# A nanobody against the aspartate loop and hydrophobic patch of bacterial calpastatin

An aspartate on a loop, beside a patch of leucines and other hydrophobic side chains, was the most distinctive residue of this site. The target was a bacterial calpastatin, or possibly one domain of it. All structures here were computed, and every statement about binding came from a predicted assessment of the interface rather than a measurement.

Target sequence: MSDKFDLDRFVTKHQEDYETALSEIQQGKKQSHWMWYIFPQLKGLGKSDRAEFYGIASLPEAVAFLQHPLLGSHLKEITTALLPQTATAREIFGKPDDRKLHSSMTLFALVEDDSLFQDVLDKFFAGVYDEKTLKLLGIR

Starting nanobody (VHH): QLQLVESGGGLVQAGGSMRLSCAASGTLLIVSMGWHRQAPGKQRELVAKILLDLIIYDDSVKGRFTISRDNTKNTVYLQMNSLKVEDTAVYYCAAKSVGPVSRAYWGQGTQVTVSS

A model of the two together, with the target as the first chain:
């Protein structure tokens, strides 16, 4: 598969940071800076250079991310690690990364039909999609 | 509330064709509709869907199956050509709505059997 969407920008950071990110989530507390490329969200939600660089530009890019053998498997694995947690998204991720989780899970719940990303929305966000994500997609 | 009404299905010889349809009724905004299938002893898998204007196919059906939509009837169709024995499965229509909460809806399923 050609890298039509420049997914290598994520692959590089996953090679560096994914195991740390997974360990922190399994222990129930995000402690280092990896949110932008482990739980990506649509472009336009964040204002920083990192939010712009790691922003997902389109639904086709989100599909490609999820289909990517490394990135997709990592996203599903770390998302699954959230489900047994008893703390809130705010307690696990802190501000503002809890809102980034909401945006990321909304995006991937739209793309993926299996319940994993919806289960996170149900557990941590009362099953409600992130409105800013829906507006950027033209749904609301 | 959203209800899905599936039609089509049945027995067909390998190399044959079949068309499934799924009509959605209700007042909810639908953002995706499509088809999944489950063969005996296997997990349910995506076949094809329309997500907003994006069409997605599983690799195993590309070039053989075509999904299409009639927005005036809130209906999606799956045209299945060059059917193979491995296409034998229960086919489920699925839809996703965007309301106060997000929700997935599933049809009852229709059996497609491809005989050699």
């Amino acid at each position: 598969m050609s890298d039509k969407f420049d997914l290598d920008r994520f692959v590089t950071k996953h090679q560096e940071d994914y195991e740390t990110a997974l360990s922190e989530i399994q222990q129930g507390k995000k402690q280092s800076h990896w949110m932008w490329y482990i739980f990506p969200q649509l472009k336009g939600l964040g204002k920083s250079d990192r939010a712009e660089f790691y922003g997902i530009a389109s639904l086709p890019e989100a599909v490609a991310f999820l289909q990517h053998p490394l990135l997709g498997s990592h996203l599903k694995e770390i998302t699954t690690a959230l489900l047994p947690q008893t703390a809130t998204a705010r307690e696990i991720f802190g501000k503002p990364d809890d809102r980034k989780l909401h945006s990321s899970m909304t995006l991937f719940a739209l793309v993926e039909d299996d319940s994993l990303f919806q289960d996170v929305l149900d557990k941590f966000f009362a099953g409600v999609y992130d409105e800013k994500t829906l507006k950027l997609l033209g749904i609301r | 509330q959203l209800q899905l009404v599936e039609s089509g299905g049945g027995l067909v010889q390998a190399g044959g064709s079949m068309r499934l349809s799924c009509a959605a009724s209700g007042t909810l905004l639908i953002v995706s509709m499509g088809w999944h299938r489950q063969a005996p002893g296997k997990q349910r898998e995506l076949v094809a869907k329309i997500l907003l204007d994006l069409i997605i196919y599983d690799d195993s059906v590309k070039g053989r199956f075509t999904i299409s939509r009639d927005n005036t009837k809130n209906t999606v169709y799956l045209q299945m050509n060059s059917l193979k024995v491995e296409d034998t499965a229960v086919y489920y229509c699925a839809a996703k709505s965007v309301g106060p909460v997000s929700r997935a809806y599933w049809g009852q399923g229709t059996q497609v059997t491809v005989s050699s």

Residues were numbered sequentially along each chain, not by an antibody scheme. In the starting complex that aspartate, Asp113, formed a salt bridge with binder Lys49 and a hydrogen bond with binder His36. The CDR2 leucines at 51, 52 and 54 gathered around target Leu59, while CDR3 reached target Gln118, Gly127, Tyr129 and Ile139.

## The polar contacts around Gln118 and Asp113

The first candidate, p.Ser102Val in CDR3, left predicted binding essentially unchanged and was not kept. Serine had hydrogen-bonded to target Gln118; valine packed against it and made a backbone hydrogen bond instead. Both touched target Tyr129 and paired main chains with Gly127, which probably made the exchange tolerable.

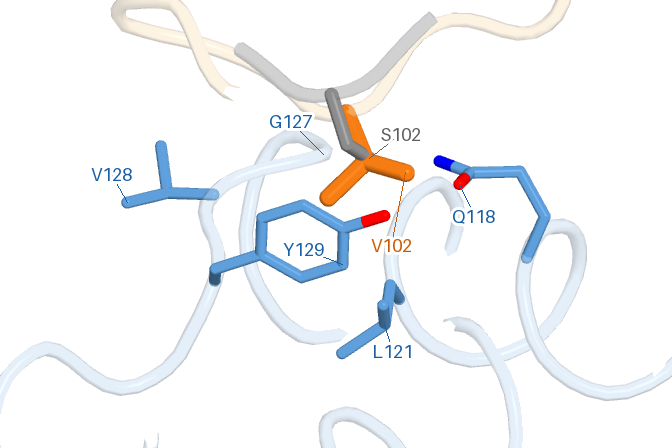
The p.Ser102Val mutation, with the old side chain in gray, the new one in orange, and target residues including Gln118, Gly127 and Tyr129 in blue. The close-ups each come from a single predicted structure, whose polar contacts are dashed; only those that persist from model to model count as bonds in the text.

With p.Lys96Tyr, also in CDR3, the design ranked worse. The lysine had donated hydrogen bonds to the target backbone at Ala109 and Glu112, whereas tyrosine only grazed Asp113. The rigid ring apparently found no packing to replace those bonds.

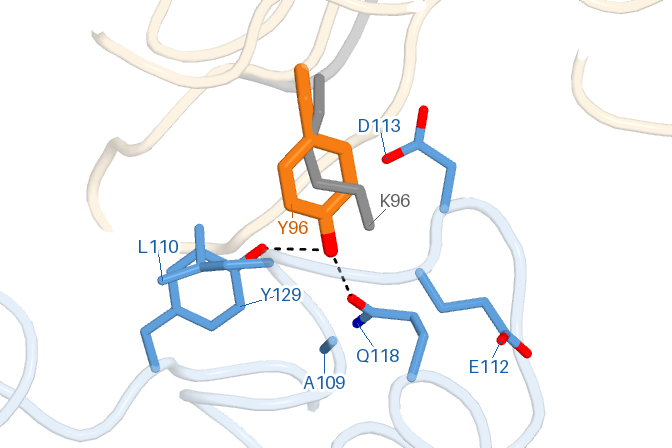
The p.Lys96Tyr mutation near target Ala109, Glu112 and Asp113.

In CDR2, p.Lys49Trp was predicted to diminish binding. The salt bridge to target Asp113 and the hydrogen bond to the Val111 backbone gave way to a glancing contact with Leu110. Nearby, binder Leu52 gained target Leu137, binder Leu51 lost Val111, and binder Val98 traded Ile139 for Leu134. That reshuffling seemed a poor return for the lost charge pair.

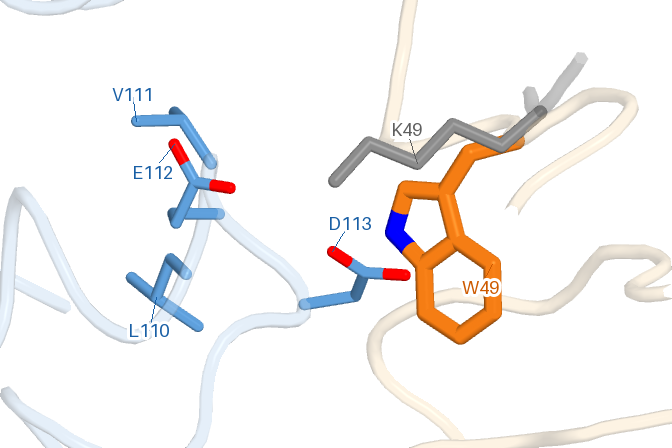
The p.Lys49Trp mutation beside target Leu110, Val111 and Asp113.

## The rim of the interface

Predicted binding was stronger with p.Ala104Thr in CDR3, which became the best design so far. Neither residue touched the target steadily. Elsewhere, binder Lys96 gained a salt bridge to Asp113 and lost its bond to the Glu112 backbone, while binder Lys49 stopped packing against Asp113. Any benefit was presumably indirect.

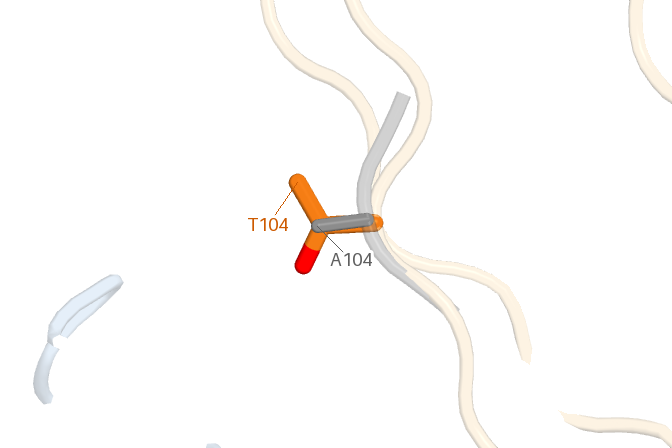
The p.Ala104Thr mutation, with no target residue near enough to be drawn.

Added to that design, p.Leu29Ala in CDR1 ranked about the same and was set aside. Leucine had only brushed target Ile139 and alanine made no lasting contact, so this side chain probably contributed little.

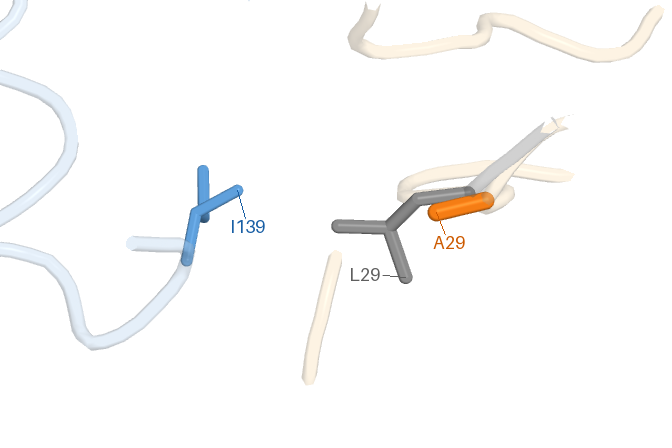
The p.Leu29Ala mutation near target Ile139.

## CDR2 on the Leu59 patch

The p.Leu54Gln candidate was less likely to bind, by the model. Glutamine lay against target Leu59 and Pro60 just as leucine had, so the contacts alone did not explain the drop. A plausible cost was shielding an amide from water against side chains that could not hydrogen-bond to it.

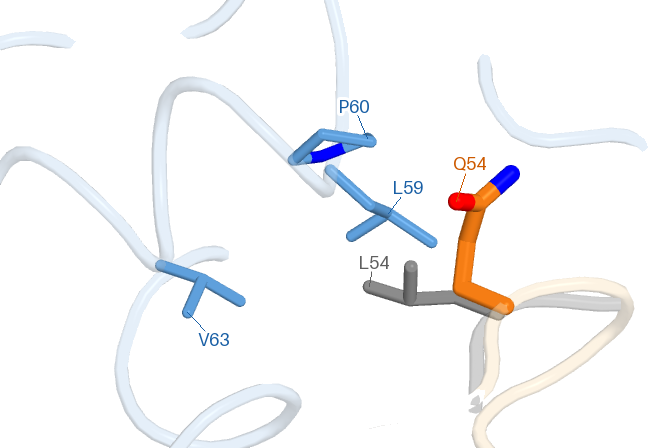
The p.Leu54Gln mutation against target Leu59, Pro60 and Val63.

Predicted binding was far weaker with p.Leu51Met. Leucine had touched target Leu59, Leu110 and Val111, and methionine let go of Leu110. Since both side chains were hydrophobic, the size of the penalty suggested that leucine's compact, branched shape mattered as well.

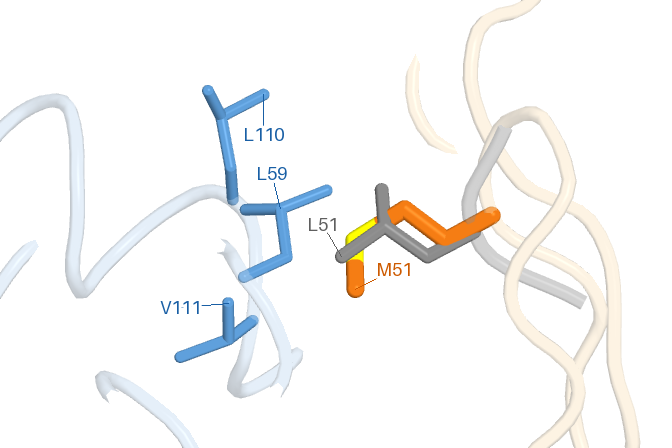
The p.Leu51Met mutation among target Leu59, Leu110 and Val111.

## CDR3 around Tyr129 and Gly127

The p.Val98Ile mutation improved predicted binding and was carried forward alongside Thr104. Isoleucine kept valine's contacts with target Tyr129 and Ile139 and also reached Leu134, its extra carbon probably filling spare hydrophobic space. Binder Lys96 gained a hydrogen bond to Tyr129 and binder Ser102 a backbone hydrogen bond to Gln118, although binder Gly99 lost its bond to target Arg140.

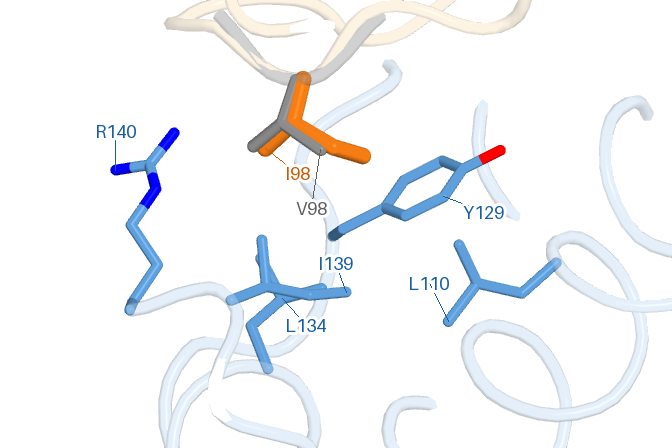
The p.Val98Ile mutation beside target Tyr129, Leu134 and Ile139.

The double mutation p.Val101Ile/p.Thr104Val ranked far worse than the best design so far. Val101 had rested on target Gly127, which isoleucine hardly reached. Thr104 by then skimmed target Asp113 and Asp114, and valine skimmed only Asp113. Binder Ile98 also lost Leu134, binder Ser102 its backbone bond to Gln118, and framework Trp106 a hydrogen bond to Asp114. The loop may have shifted as a whole, but neither mutation could be singled out.

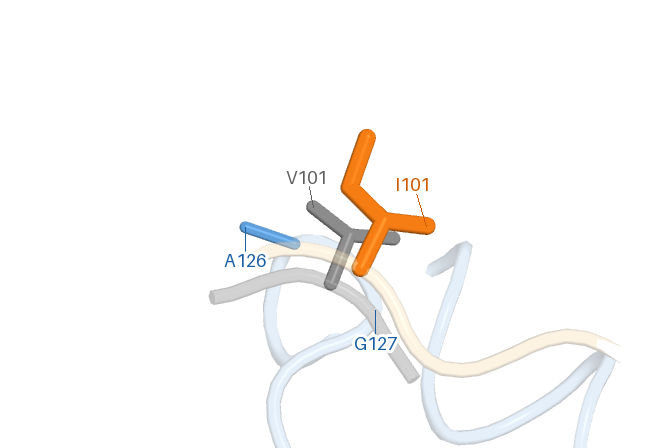
The p.Val101Ile mutation beside target Ala126 and Gly127.

Another pair, p.Lys96Leu/p.Ser97Ala, was predicted to boost binding and became the best design so far. Lys96 had touched target Leu110, formed a salt bridge with Asp113 and hydrogen-bonded to Tyr129. Leucine gave up the polar interactions and packed against Leu110 and Tyr129, while position 97 had no steady contact before or after. A better hydrophobic fit at 96 was plausible, though alanine could also have helped through the loop's conformation.

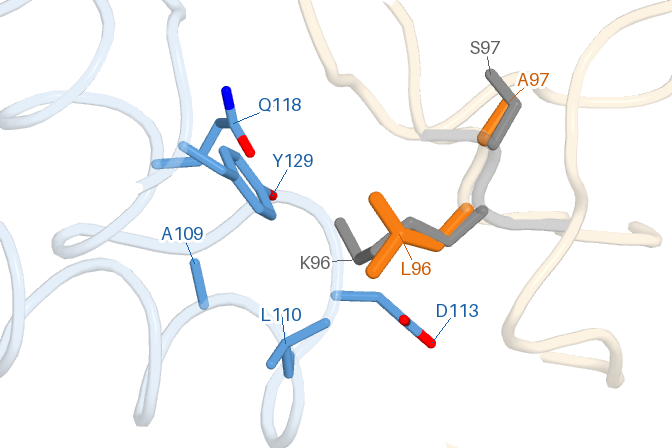
The p.Lys96Leu/p.Ser97Ala mutations near target Leu110, Asp113 and Tyr129.

## The flanks at Ile139 and Gln118

On this new background, p.Leu52Ile in CDR2 made no appreciable difference to predicted binding, and leucine stayed. Both isomers leaned on target Ile139, a contact that seemed indifferent to where the side chain branched.

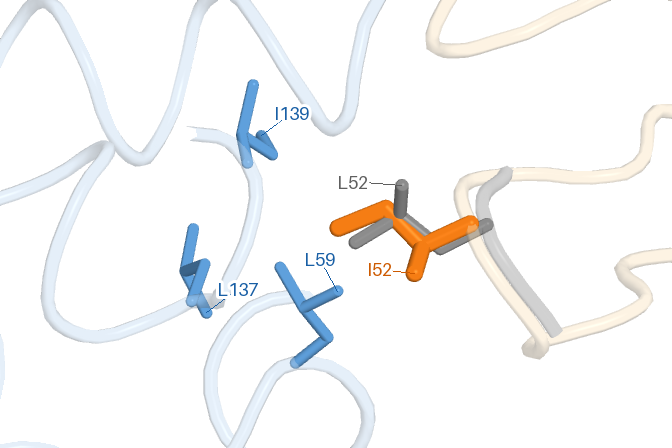
The p.Leu52Ile mutation near target Leu59, Leu137 and Ile139.

With p.Ser102Trp, predicted binding was sharply reduced. Tryptophan retained serine's backbone bonds to target Gln118 and Gly127 and its contact with Tyr129. It added packing against target Ala109, Leu110 and Gln118 and a further hydrogen bond to Gln118, while binder Thr104 settled against Asp114. These gains did not explain the result. Because valine had been tolerated, crowding by the much larger indole was a reasonable guess.

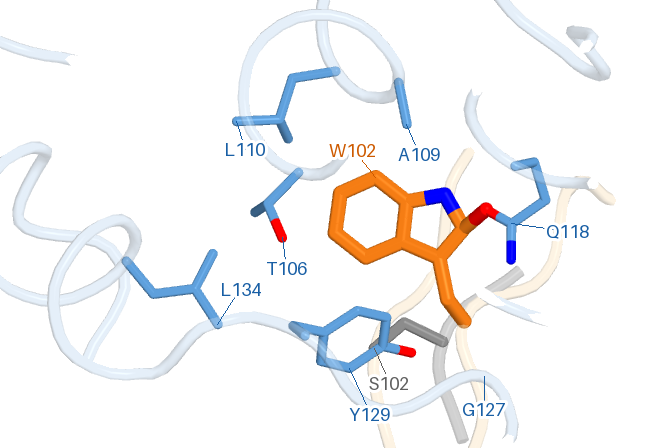
The p.Ser102Trp mutation among target Ala109, Leu110, Gln118, Gly127 and Tyr129.

## The centre of the site around Leu110

The p.Lys49Tyr candidate ranked much worse. Lysine had bonded to the target backbone at Leu110 and Val111 and paired with Asp113. Tyrosine packed along these residues and kept the Leu110 bond, but lost the Val111 bond and the salt bridge. Binder His36 no longer packed against Asp113, nor binder Leu96 against Leu110, and binder Leu54 moved from target Leu59 to Val63. As with tryptophan, a neutral ring seemed unable to replace an ammonium group among carbonyls and a carboxylate.

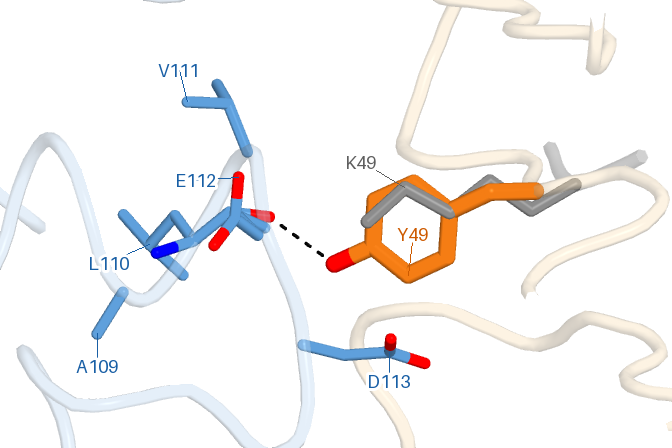
The p.Lys49Tyr mutation along target Leu110, Val111 and Asp113.

By the model, p.Leu51Glu made the nanobody far less likely to bind. Leucine had been seated against target Leu59 and Leu110, but the variant could not be placed reliably, so its contacts were unknown. Burying a carboxylate among leucines would be expected to cost heavily.

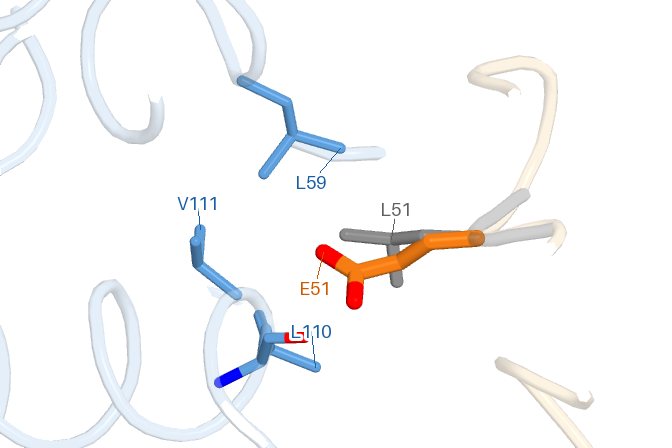
The p.Leu51Glu variant laid onto the earlier design's pose, with target Leu59, Leu110 and Val111.

Back in CDR3, p.Ile98Phe gave weaker predicted binding. Isoleucine at this stage contacted target Tyr129 and Leu134, and phenylalanine added Ile139. Binder Ile56 and Thr104 also picked up target Val63 and Asp114, respectively. However, binder Val101 and Ser102 both lost their hold on Gly127, suggesting that the ring, unlike valine or isoleucine, fitted only by displacing the adjoining loop.

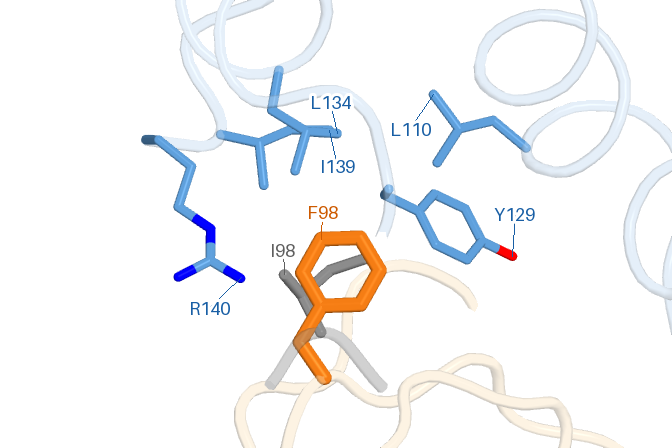
The p.Ile98Phe mutation beside target Tyr129, Leu134 and Ile139.

## The interface as a whole

The best design overall carried p.Lys96Leu/p.Ser97Ala/p.Val98Ile/p.Ala104Thr, all in CDR3. It ranked far better than the starting nanobody, and its interface was predicted with confidence.

Final sequence: QLQLVESGGGLVQAGGSMRLSCAASGTLLIVSMGWHRQAPGKQRELVAKILLDLIIYDDSVKGRFTISRDNTKNTVYLQMNSLKVEDTAVYYCAALAIGPVSRTYWGQGTQVTVSS

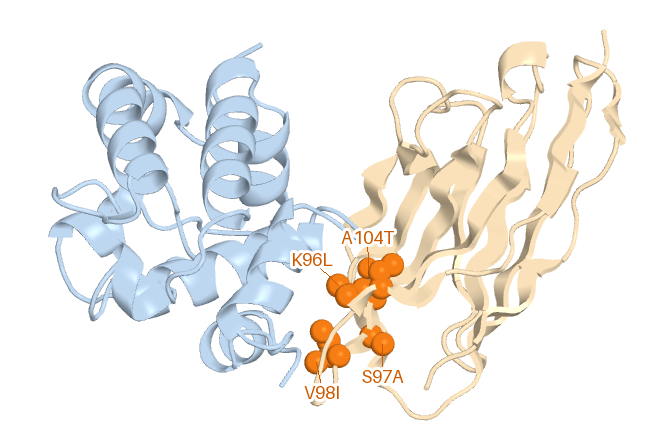
The final complex, with the target in pale blue, the binder in pale orange, and the side chains that differ from the start as orange spheres.

The predictions favored a binder that met the target's acidic loop with polar partners: lysine at 49 for Asp113 and the nearby carbonyls, supported by framework His36 on Asp113 and Trp106 on Asp114, neither of which was varied. Over the hydrophobic surface they favored branched aliphatic side chains, with leucine at 51 on target Leu59 and Leu110, leucine at 54 on Leu59 and Pro60, and isoleucine at 98 on Tyr129 and Leu134. Leucine at 96, tested only together with Ala97, covered target Leu110 and Tyr129.

At the binder's edges, leucine or isoleucine served at 52, and a small residue at 102 sufficed for the main-chain pairing with target Gly127, with Val101 and Thr104 best left in place. The predictions disfavored aromatic replacements at 49, 96, 98 and 102, methionine or glutamate at 51, and glutamine at 54, even where the new side chain touched more of the target.